A phenylalanine, large and aromatic among leucines and isoleucines, is the most distinctive residue of this binding site. It belongs to an RNA 3'-terminal phosphate cyclase domain-containing protein from the lamiids, of which our sequence may be a single domain.

Target: MGKVSYMKLKGSQNLRLRLLIATLSSKSIIVEDICADSTWPGLCPHEVSFLRLLEKVCDDCVVEINETGTKLKYKPGIIMGGRHLVHDCGVTRSISYFLEPLIVLGLFGKKPLAIRLKGNNFILMLVEVE

Starting design, a 93-residue helical minibinder: MSEKEEKIAEKIIKILRKRPSDGKRDYIAYLIMIDYVQELLENEELLELLDPEFVRLIIRIIRKRAFISGGGLSEDEEELVEKLEEVLEKKEQ

Predicted structure:
Amino acid sequence: MGKVSYMKLKGSQNLRLRLLIATLSSKSIIVEDICADSTWPGLCPHEVSFLRLLEKVCDDCVVEINETGTKLKYKPGIIMGGRHLVHDCGVTRSISYFLEPLIVLGLFGKKPLAIRLKGNNFILMLVEVE
Amino acid sequence: MSEKEEKIAEKIIKILRKRPSDGKRDYIAYLIMIDYVQELLENEELLELLDPEFVRLIIRIIRKRAFISGGGLSEDEEELVEKLEEVLEKKEQ
Repeated sequence: MGKVSYMKLKGSQNLRLRLLIATLSSKSIIVEDICADSTWPGLCPHEVSFLRLLEKVCDDCVVEINETGTKLKYKPGIIMGGRHLVHDCGVTRSISYFLEPLIVLGLFGKKPLAIRLKGNNFILMLVEVE
Repeated sequence: MSEKEEKIAEKIIKILRKRPSDGKRDYIAYLIMIDYVQELLENEELLELLDPEFVRLIIRIIRKRAFISGGGLSEDEEELVEKLEEVLEKKEQ
């Protein structure tokens, strides 16, 4: 009877913002043709890392990525937050790429979010929002 | 990684380490939210994805900030609210 509706999006543009808005709006999305015309098709390492971060801060989210990284199916979860979370952001983008959306997500979380971010400069950070 | 990105990250980390007051932390989050809303308003695809209840919440946050500051909405904030209200009208048709 009630079914999850997936909005189809194409390409790699604005992926961070798409994921942020989808999460905040509780809207499921399918992103296809991610960098499909590139020499290196599919999600970049920092984009995969951001998806892993979303999995840590959201309860019941589902992330499905095909073998080539060119198709992403994302069902947002509930922003629950938590304490003692640690995320390795990787080395391809600065911690600010991950921090900016986290600050916004923390505004809407049900619990305080305390997370340490490890990055290419080994910068650790704690974000708490009540 | 660019020098600009490192300076921004370093600045944010310094602010958070000092555990700023709720008001200062909320203002930083507000500014980031405003930047995202401005980018969102230039993208029809993202506007289509946007939930109307979240649009109402954004408008409420902007108006609450203006009320608390005592100065009312700035010209930029008035323009954003007007555009967001147009988005709501389209979604509720």

Every structure and every effect on binding here is computed, and none is measured. Each variant adds substitutions to the running best and is compared with it.

## Variant 1: Tyr36 and Glu45

Q: Would Y36M+E45L bind the target better or worse than the running best?

A: Worse, the prediction says. In the starting design, Tyr36 rests against target Leu17 and Leu20, while Glu45 touches target Leu9 and forms a salt bridge with Arg18. The variant gives up both an aromatic ring and a charge pair, and cannot be placed reliably, so either could be responsible.

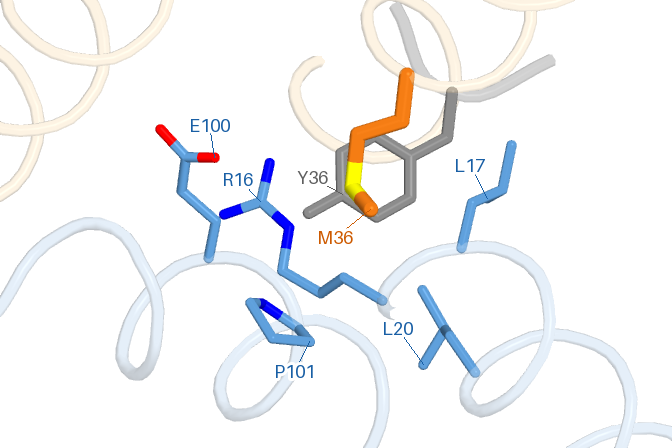
Y36M near target Leu17, Leu20 and Glu100, with the old side chain gray, the new one orange and target residues blue. The close-ups each come from a single predicted structure, whose polar contacts are dashed; the text counts only contacts that most of the models share.

## Variant 2: Glu6, Ala29, Glu39 and Leu46

Q: Were the binder to carry E6D+A29Q+E39D+L46V, how would it fare?

A: Likely worse, and its position on the target is uncertain. Three side chains shorten, which may withdraw them from target Asn121, Leu17 and Arg18. Meanwhile, a polar glutamine replaces the small alanine facing target Leu107.

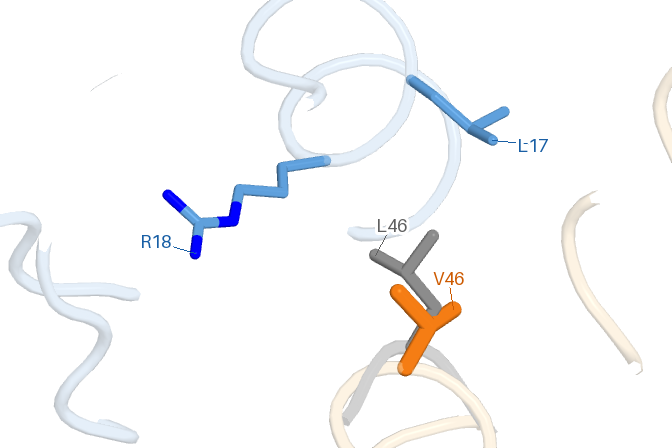
L46V beside target Leu17 and Arg18, overlaid on the earlier pose.

## Variant 3: Arg19 and Glu45

Q: How does R19G+E45D look for binding?

A: Unremarkable, with predicted binding about unchanged. The shorter Asp45 still reaches target Leu9 and Arg18. Gly19 loses the salt bridge to target Glu128, while a new one appears between binder Glu5 and target Arg93. Either acid seems to serve at position 45, but the starting design stays.

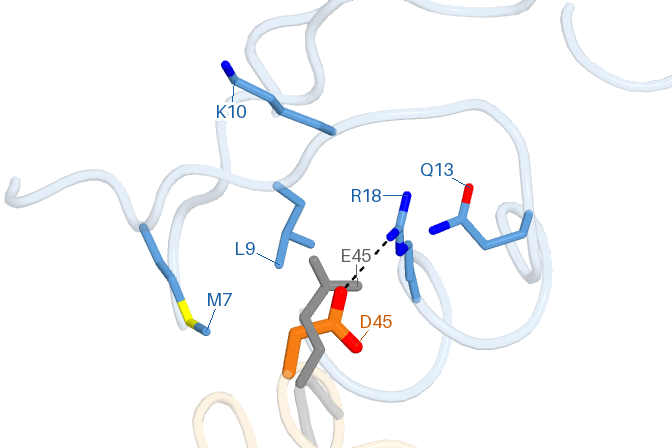
E45D with target Leu9 and Arg18.

## Variant 4: Glu45 and Glu48

Q: Is E45I+E48P predicted to retain less affinity than the running best?

A: Yes, and no dependable pose emerges. Isoleucine cannot pair with target Arg18. Proline, which lacks a backbone NH, may also disturb the binder's third helix where Glu48 meets target Met7.

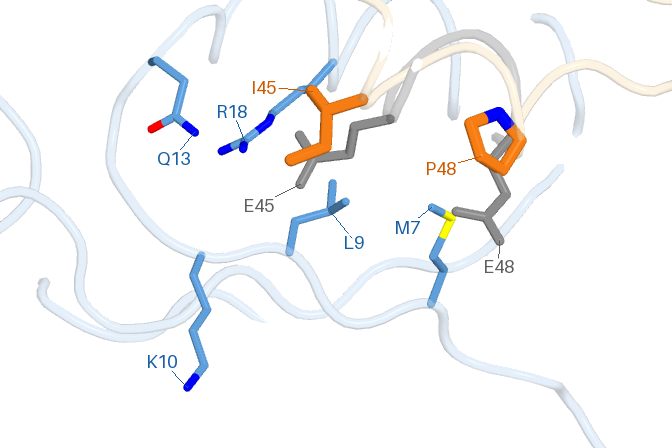
E45I+E48P near target Met7, Leu9 and Arg18, overlaid on the earlier pose.

## Variant 5: Ile12, Tyr36, Glu39 and Asp51

Q: Would I12M+Y36K+E39M+D51L bind better or worse?

A: Worse, as modelled, with no settled placement. Lys36 brings a charge to where the ring lay against target Leu17 and Leu20, a plausible cost. The other substitutions confound this: Ile12 only grazed target Leu99 and Ile103, Glu39 touched Leu17, and Asp51 made a backbone hydrogen bond with Ser25.

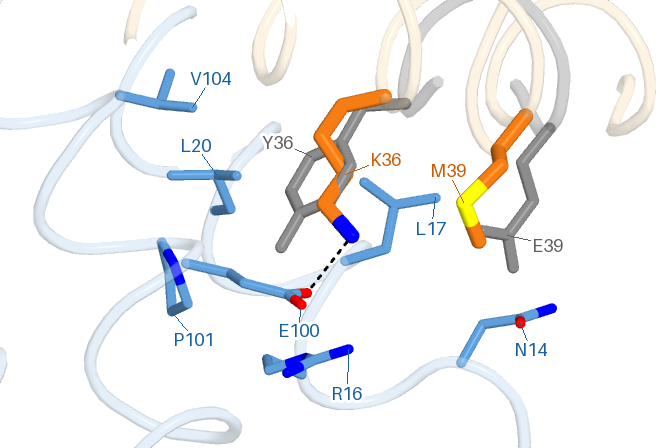
Y36K+E39M around target Leu17, Leu20 and Glu100.

## Variant 6: Glu6, Leu46, Asp51 and Phe54

Q: How would a binder carrying E6D+L46S+D51R+F54W fare?

A: Likely worse; its docking is unresolved. Ser46 removes most of the hydrocarbon that met target Leu17 and Arg18. Larger side chains at 51 and 54 could crowd target Ser25, Leu24 and Phe108, and Asp6 may fall short of Asn121.

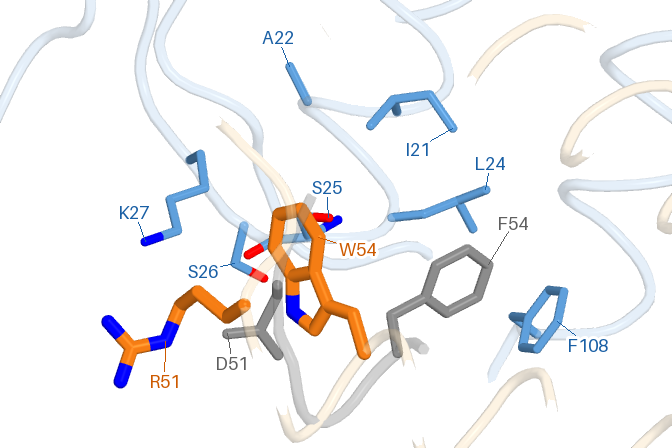
F54W+D51R near target Leu24, Ser25 and Phe108, overlaid on the earlier pose.

## Variant 7: Ile32, Tyr36, Leu49 and Asp51

Q: How does I32V+Y36Q+L49I+D51S look for binding?

A: Poor: predicted binding deteriorates and the pose becomes doubtful. Val32 offers less surface to target Ile103 and Val104, and Gln36 puts a polar amide by target Leu17 and Leu20. Positions 49 and 51, near target Ile21 and Ser25, change too, so the cause is open.

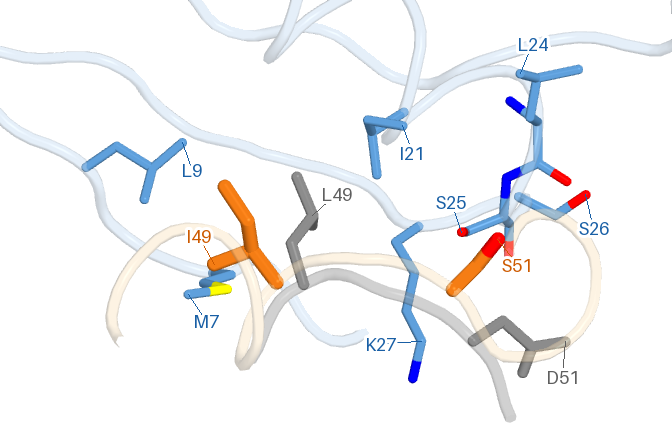
L49I+D51S near target Ile21, Ser25 and Lys27, overlaid on the earlier pose.

## Variant 8: Glu39 and Glu48

Q: Is E39F+E48M expected to retain less affinity?

A: Yes, it retains less. The two glutamates touch target Leu17 and Met7, so hydrophobic replacements might seem a natural fit. Yet the variant has no trustworthy pose, and the old contacts do not explain why.

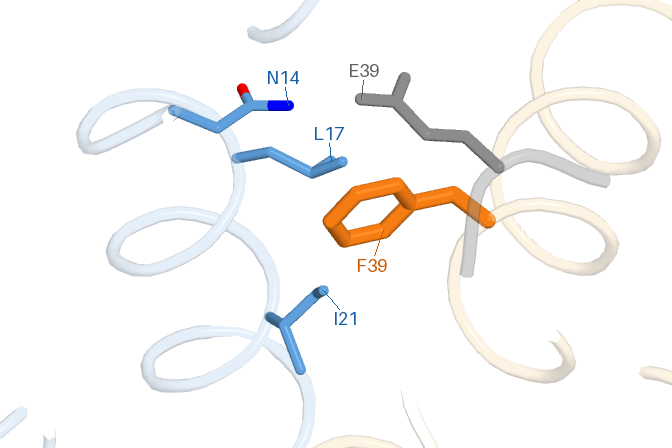
E39F beside target Asn14, Leu17 and Ile21.

## Variant 9: Arg17, Arg19, Ala29 and Glu48

Q: Would R17I+R19K+A29W+E48L bind better or worse?

A: Worse, by prediction, and no clear arrangement forms. Ala29 already touches target Leu107 with just a methyl group, so tryptophan may not fit. That remains a guess, since the residues facing target Leu124, Glu128 and Met7 also change.

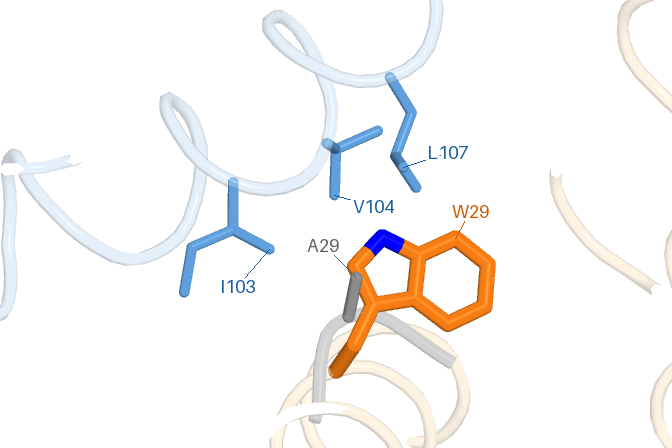
A29W with target Ile103, Val104 and Leu107.

## Variant 10: Ala9 and Leu49

Q: Were the binder to carry A9H+L49A, how would it do?

A: Likely worse, with its placement in doubt. Leu49 nestles among target Met7, Ile21, Ala22, Lys27 and Ile29, and alanine would leave much of that space empty. Ala9 only brushes target Ser96, though the bulkier histidine could add a cost of its own.

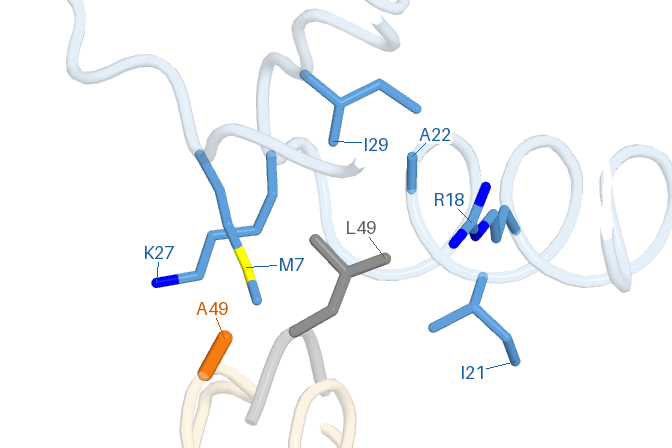
L49A among target Met7, Ile21, Ala22 and Ile29, overlaid on the earlier pose.

## Variant 11: Glu6, Ile13, Glu45 and Leu57

Q: How does E6K+I13V+E45I+L57M look for binding?

A: Poor, with weaker predicted binding and no firm pose. Once again, position 45 loses the acid that pairs with target Arg18. The variant also alters the hydrogen-bond partner of target Asn121, trims the side chain against Ile123 and Met125, and changes a neighbor of Phe108.

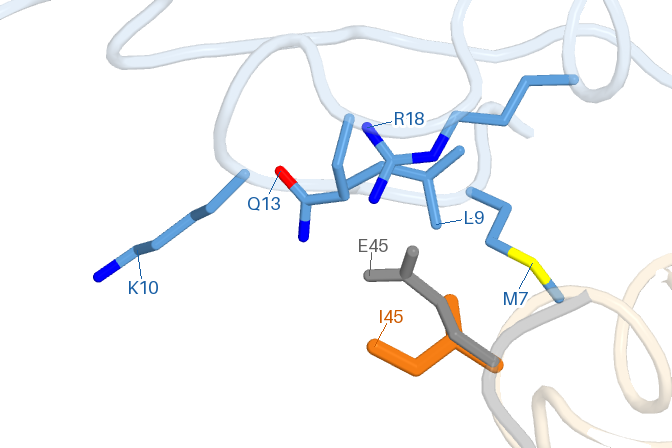
E45I near target Leu9 and Arg18.

## Variant 12: Leu57 and Ile61

Q: Is L57M+I61K predicted to retain less affinity?

A: No, it holds far more, and becomes the running best. Both original residues in the binder's fourth helix touched target Phe108, as do their replacements. Lys61 also lies against target Leu107 and hydrogen-bonds to its backbone. Lysine plausibly suits this spot because its hydrocarbon stem covers greasy surface while its amine reaches a carbonyl, though Met57 may share the credit. The gain comes despite binder Arg19 losing its salt bridge to target Glu128.

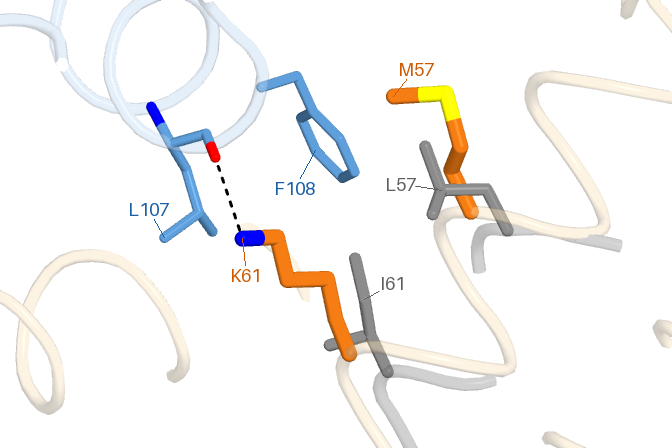
L57M+I61K against target Leu107 and Phe108.

## Variant 13: Glu39 and Leu49

Q: Would E39Y+L49K bind better or worse?

A: Far worse, as computed, and no convincing complex forms. Lys49 would push a charge into the largely hydrophobic pocket around target Ile21 and Ile29, close to the positive Arg18 and Lys27. Tyr39, a bulky replacement beside target Leu17, may contribute.

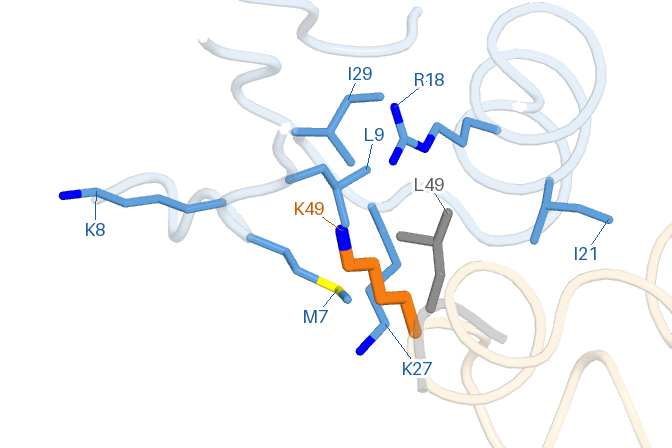
L49K among target Arg18, Ile21, Lys27 and Ile29, overlaid on the earlier pose.

## Variant 14: Arg17 and Arg25

Q: How would a binder with R17Y+R25N fare?

A: Likely worse. Binder Arg25 hydrogen-bonds to the backbone of target Leu126, whereas the shorter asparagine finds no lasting partner. Tyr17 merely trades light contact with target Ile123 and Leu124 for light contact with Met125, and binder Tyr36 stops resting against target Glu100. The lost hydrogen bond is a reasonable suspect.

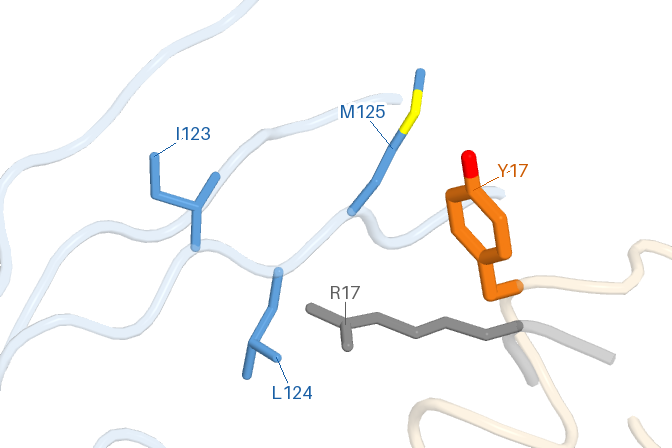
R17Y beside target Ile123, Leu124 and Met125.

## Variant 15: Leu49 and Asp51

Q: How does L49I+D51S look for binding?

A: Promising: predicted binding improves, and both substitutions carry forward. Ile49 keeps most of leucine's neighbors, though not target Ile29, and Ser51 preserves the backbone hydrogen bond with target Ser25. Binder Leu40 gains contact with target Ile21, while binder Met1 leaves target Ser94. These small shifts do not clearly explain the gain.

The same pair appeared in variant 7, so that setback probably came from I32V, Y36Q or the earlier background.

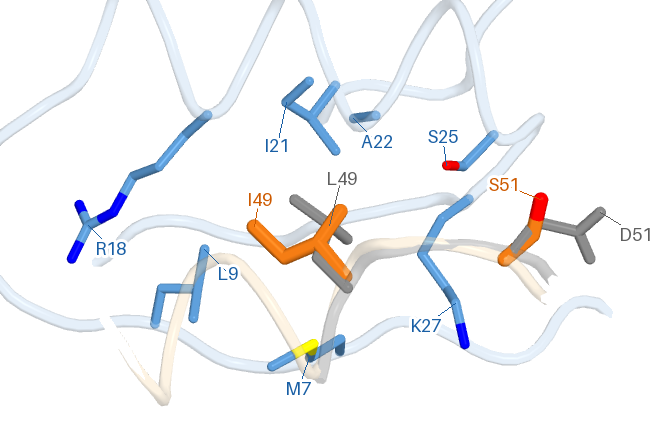
L49I+D51S with target Ile21, Ala22, Ser25 and Lys27.

## Variant 16: Arg19 and Leu50

Q: Is R19F+L50K expected to retain less affinity?

A: Yes, far less, and the binder has no reliable placement. Arg19 has no persistent partner in the running best, whereas Leu50 sits against target Ile21. A charge on that hydrophobic surface is the likelier problem, although Phe19 cannot be cleared.

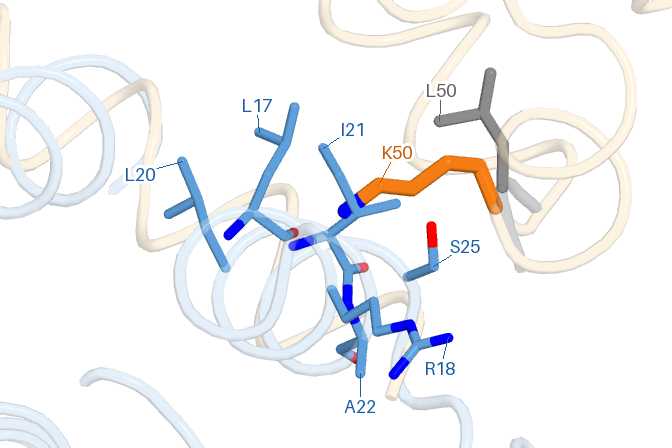
L50K near target Leu17, Leu20 and Ile21, overlaid on the earlier pose.

## Variant 17: Tyr36 and Glu48

Q: Would Y36F+E48K bind better or worse?

A: Neither; the prediction is about the same, so the running best stands. Phe36 loses tyrosine's hydrogen bond to target Glu100 but keeps Leu17, Leu20 and Val104 and adds Ile21 and Leu24. Lys48 only skims target Met7, which binder Ile49 leaves, while binder Ile12 and Leu16 gain target Leu99. Set beside the methionine, lysine and glutamine variants, this suggests the ring at 36 matters more than its hydroxyl.

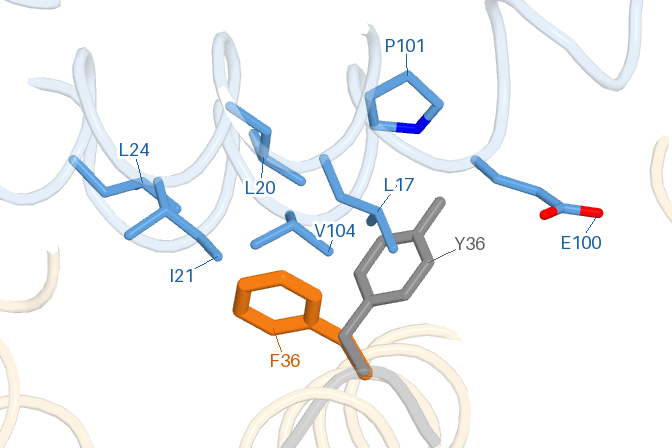
Y36F among target Leu17, Leu20, Glu100 and Val104.

## Variant 18: Arg19 and Leu46

Q: Were the binder to carry R19Q+L46F, how would it fare?

A: Likely on par, and neither substitution is kept. Gln19, like the arginine, makes no consistent contact. Phe46 stays on target Leu17 and exchanges Arg18 for Asn14, while binder Ile13 picks up target Ser96. Position 46 apparently has room for a larger hydrophobic group.

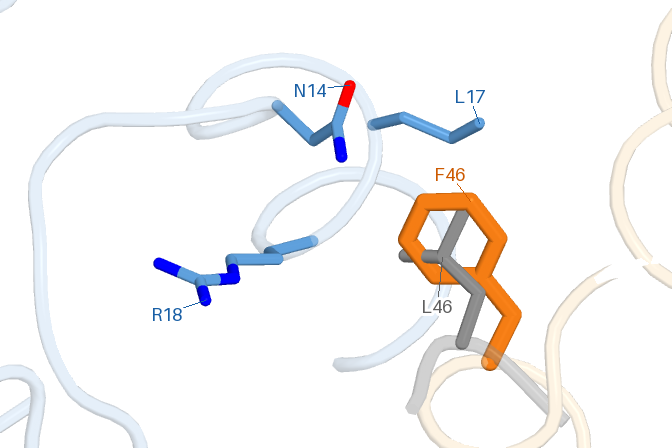
L46F with target Asn14, Leu17 and Arg18.

## Variant 19: Ala9, Leu40, Glu45 and Phe54

Q: How does A9S+L40V+E45D+F54L look for binding?

A: Promising, with better predicted binding, so all four are kept. Leu54 retains target Leu24 and Phe108 and adds Ile21, while Val40 adds target Leu17 to its Ile21 contact. Asp45 keeps the salt bridge with target Arg18, and Ser9 lightly touches target Ser96 and Glu100. Nearby contacts shuffle, with binder Ala29 taking over target Ile103 from Ile32. Smaller side chains may let the helices settle more snugly, but no single substitution can claim the gain.

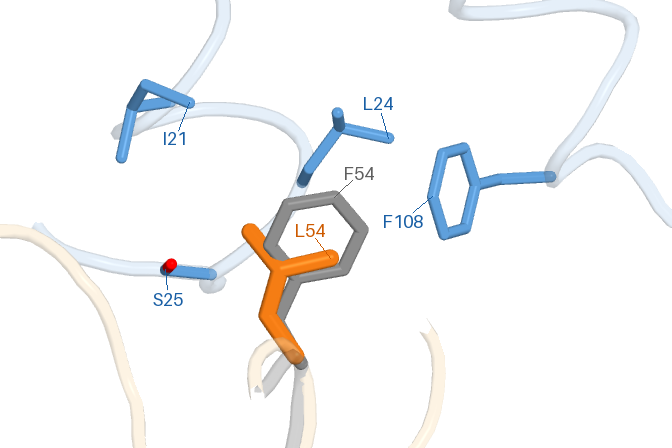
F54L with target Ile21, Leu24 and Phe108.

## What this target wants

The best design overall carries A9S+L40V+E45D+L49I+D51S+F54L+L57M+I61K. It is predicted to bind far better than the start, with a confidently modelled interface.

Final design: MSEKEEKISEKIIKILRKRPSDGKRDYIAYLIMIDYVQEVLENEDLLEILSPELVRMIIRKIRKRAFISGGGLSEDEEELVEKLEEVLEKKEQ

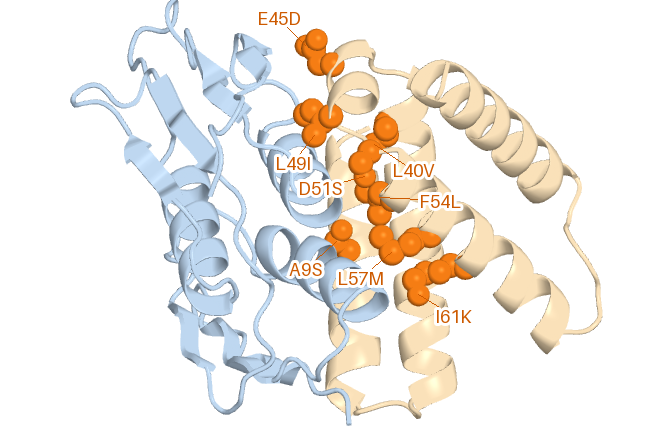
The final complex, with the target pale blue, the binder pale orange and side chains that differ from the start as orange spheres.

The predictions favor hydrophobic cover for two patches on the target's helices. Around target Leu17, Leu20 and Ile21, that means an aromatic ring at binder position 36, valine or leucine at 40, leucine or phenylalanine at 46, and leucine at 50. Isoleucine or leucine at 49 fills the adjoining pocket.

Around target Leu107 and Phe108, the favored binder residues are a small Ala29 and the hydrophobic Met33, Leu54, Met57 and Ile58, with Lys61 reaching the target backbone. Binder Ile13, Leu16 and Ile32 extend the cover toward target Ile123, Leu99 and Val104.

The favored polar contacts are an acid at 45 for target Arg18, Ser51 beside target Ser25, and binder Arg25 reaching the backbone of the target's Leu126 to Glu128 stretch. The salt bridge from binder Arg19 appears dispensable.

The predictions discourage lysine at 49 or 50, alanine at 49, losing the ring at 36 or the acid at 45, bulk at 29, small residues at 46 and aromatics at 39. Each warning comes from variants with several substitutions, so it describes a pattern without isolating a cause.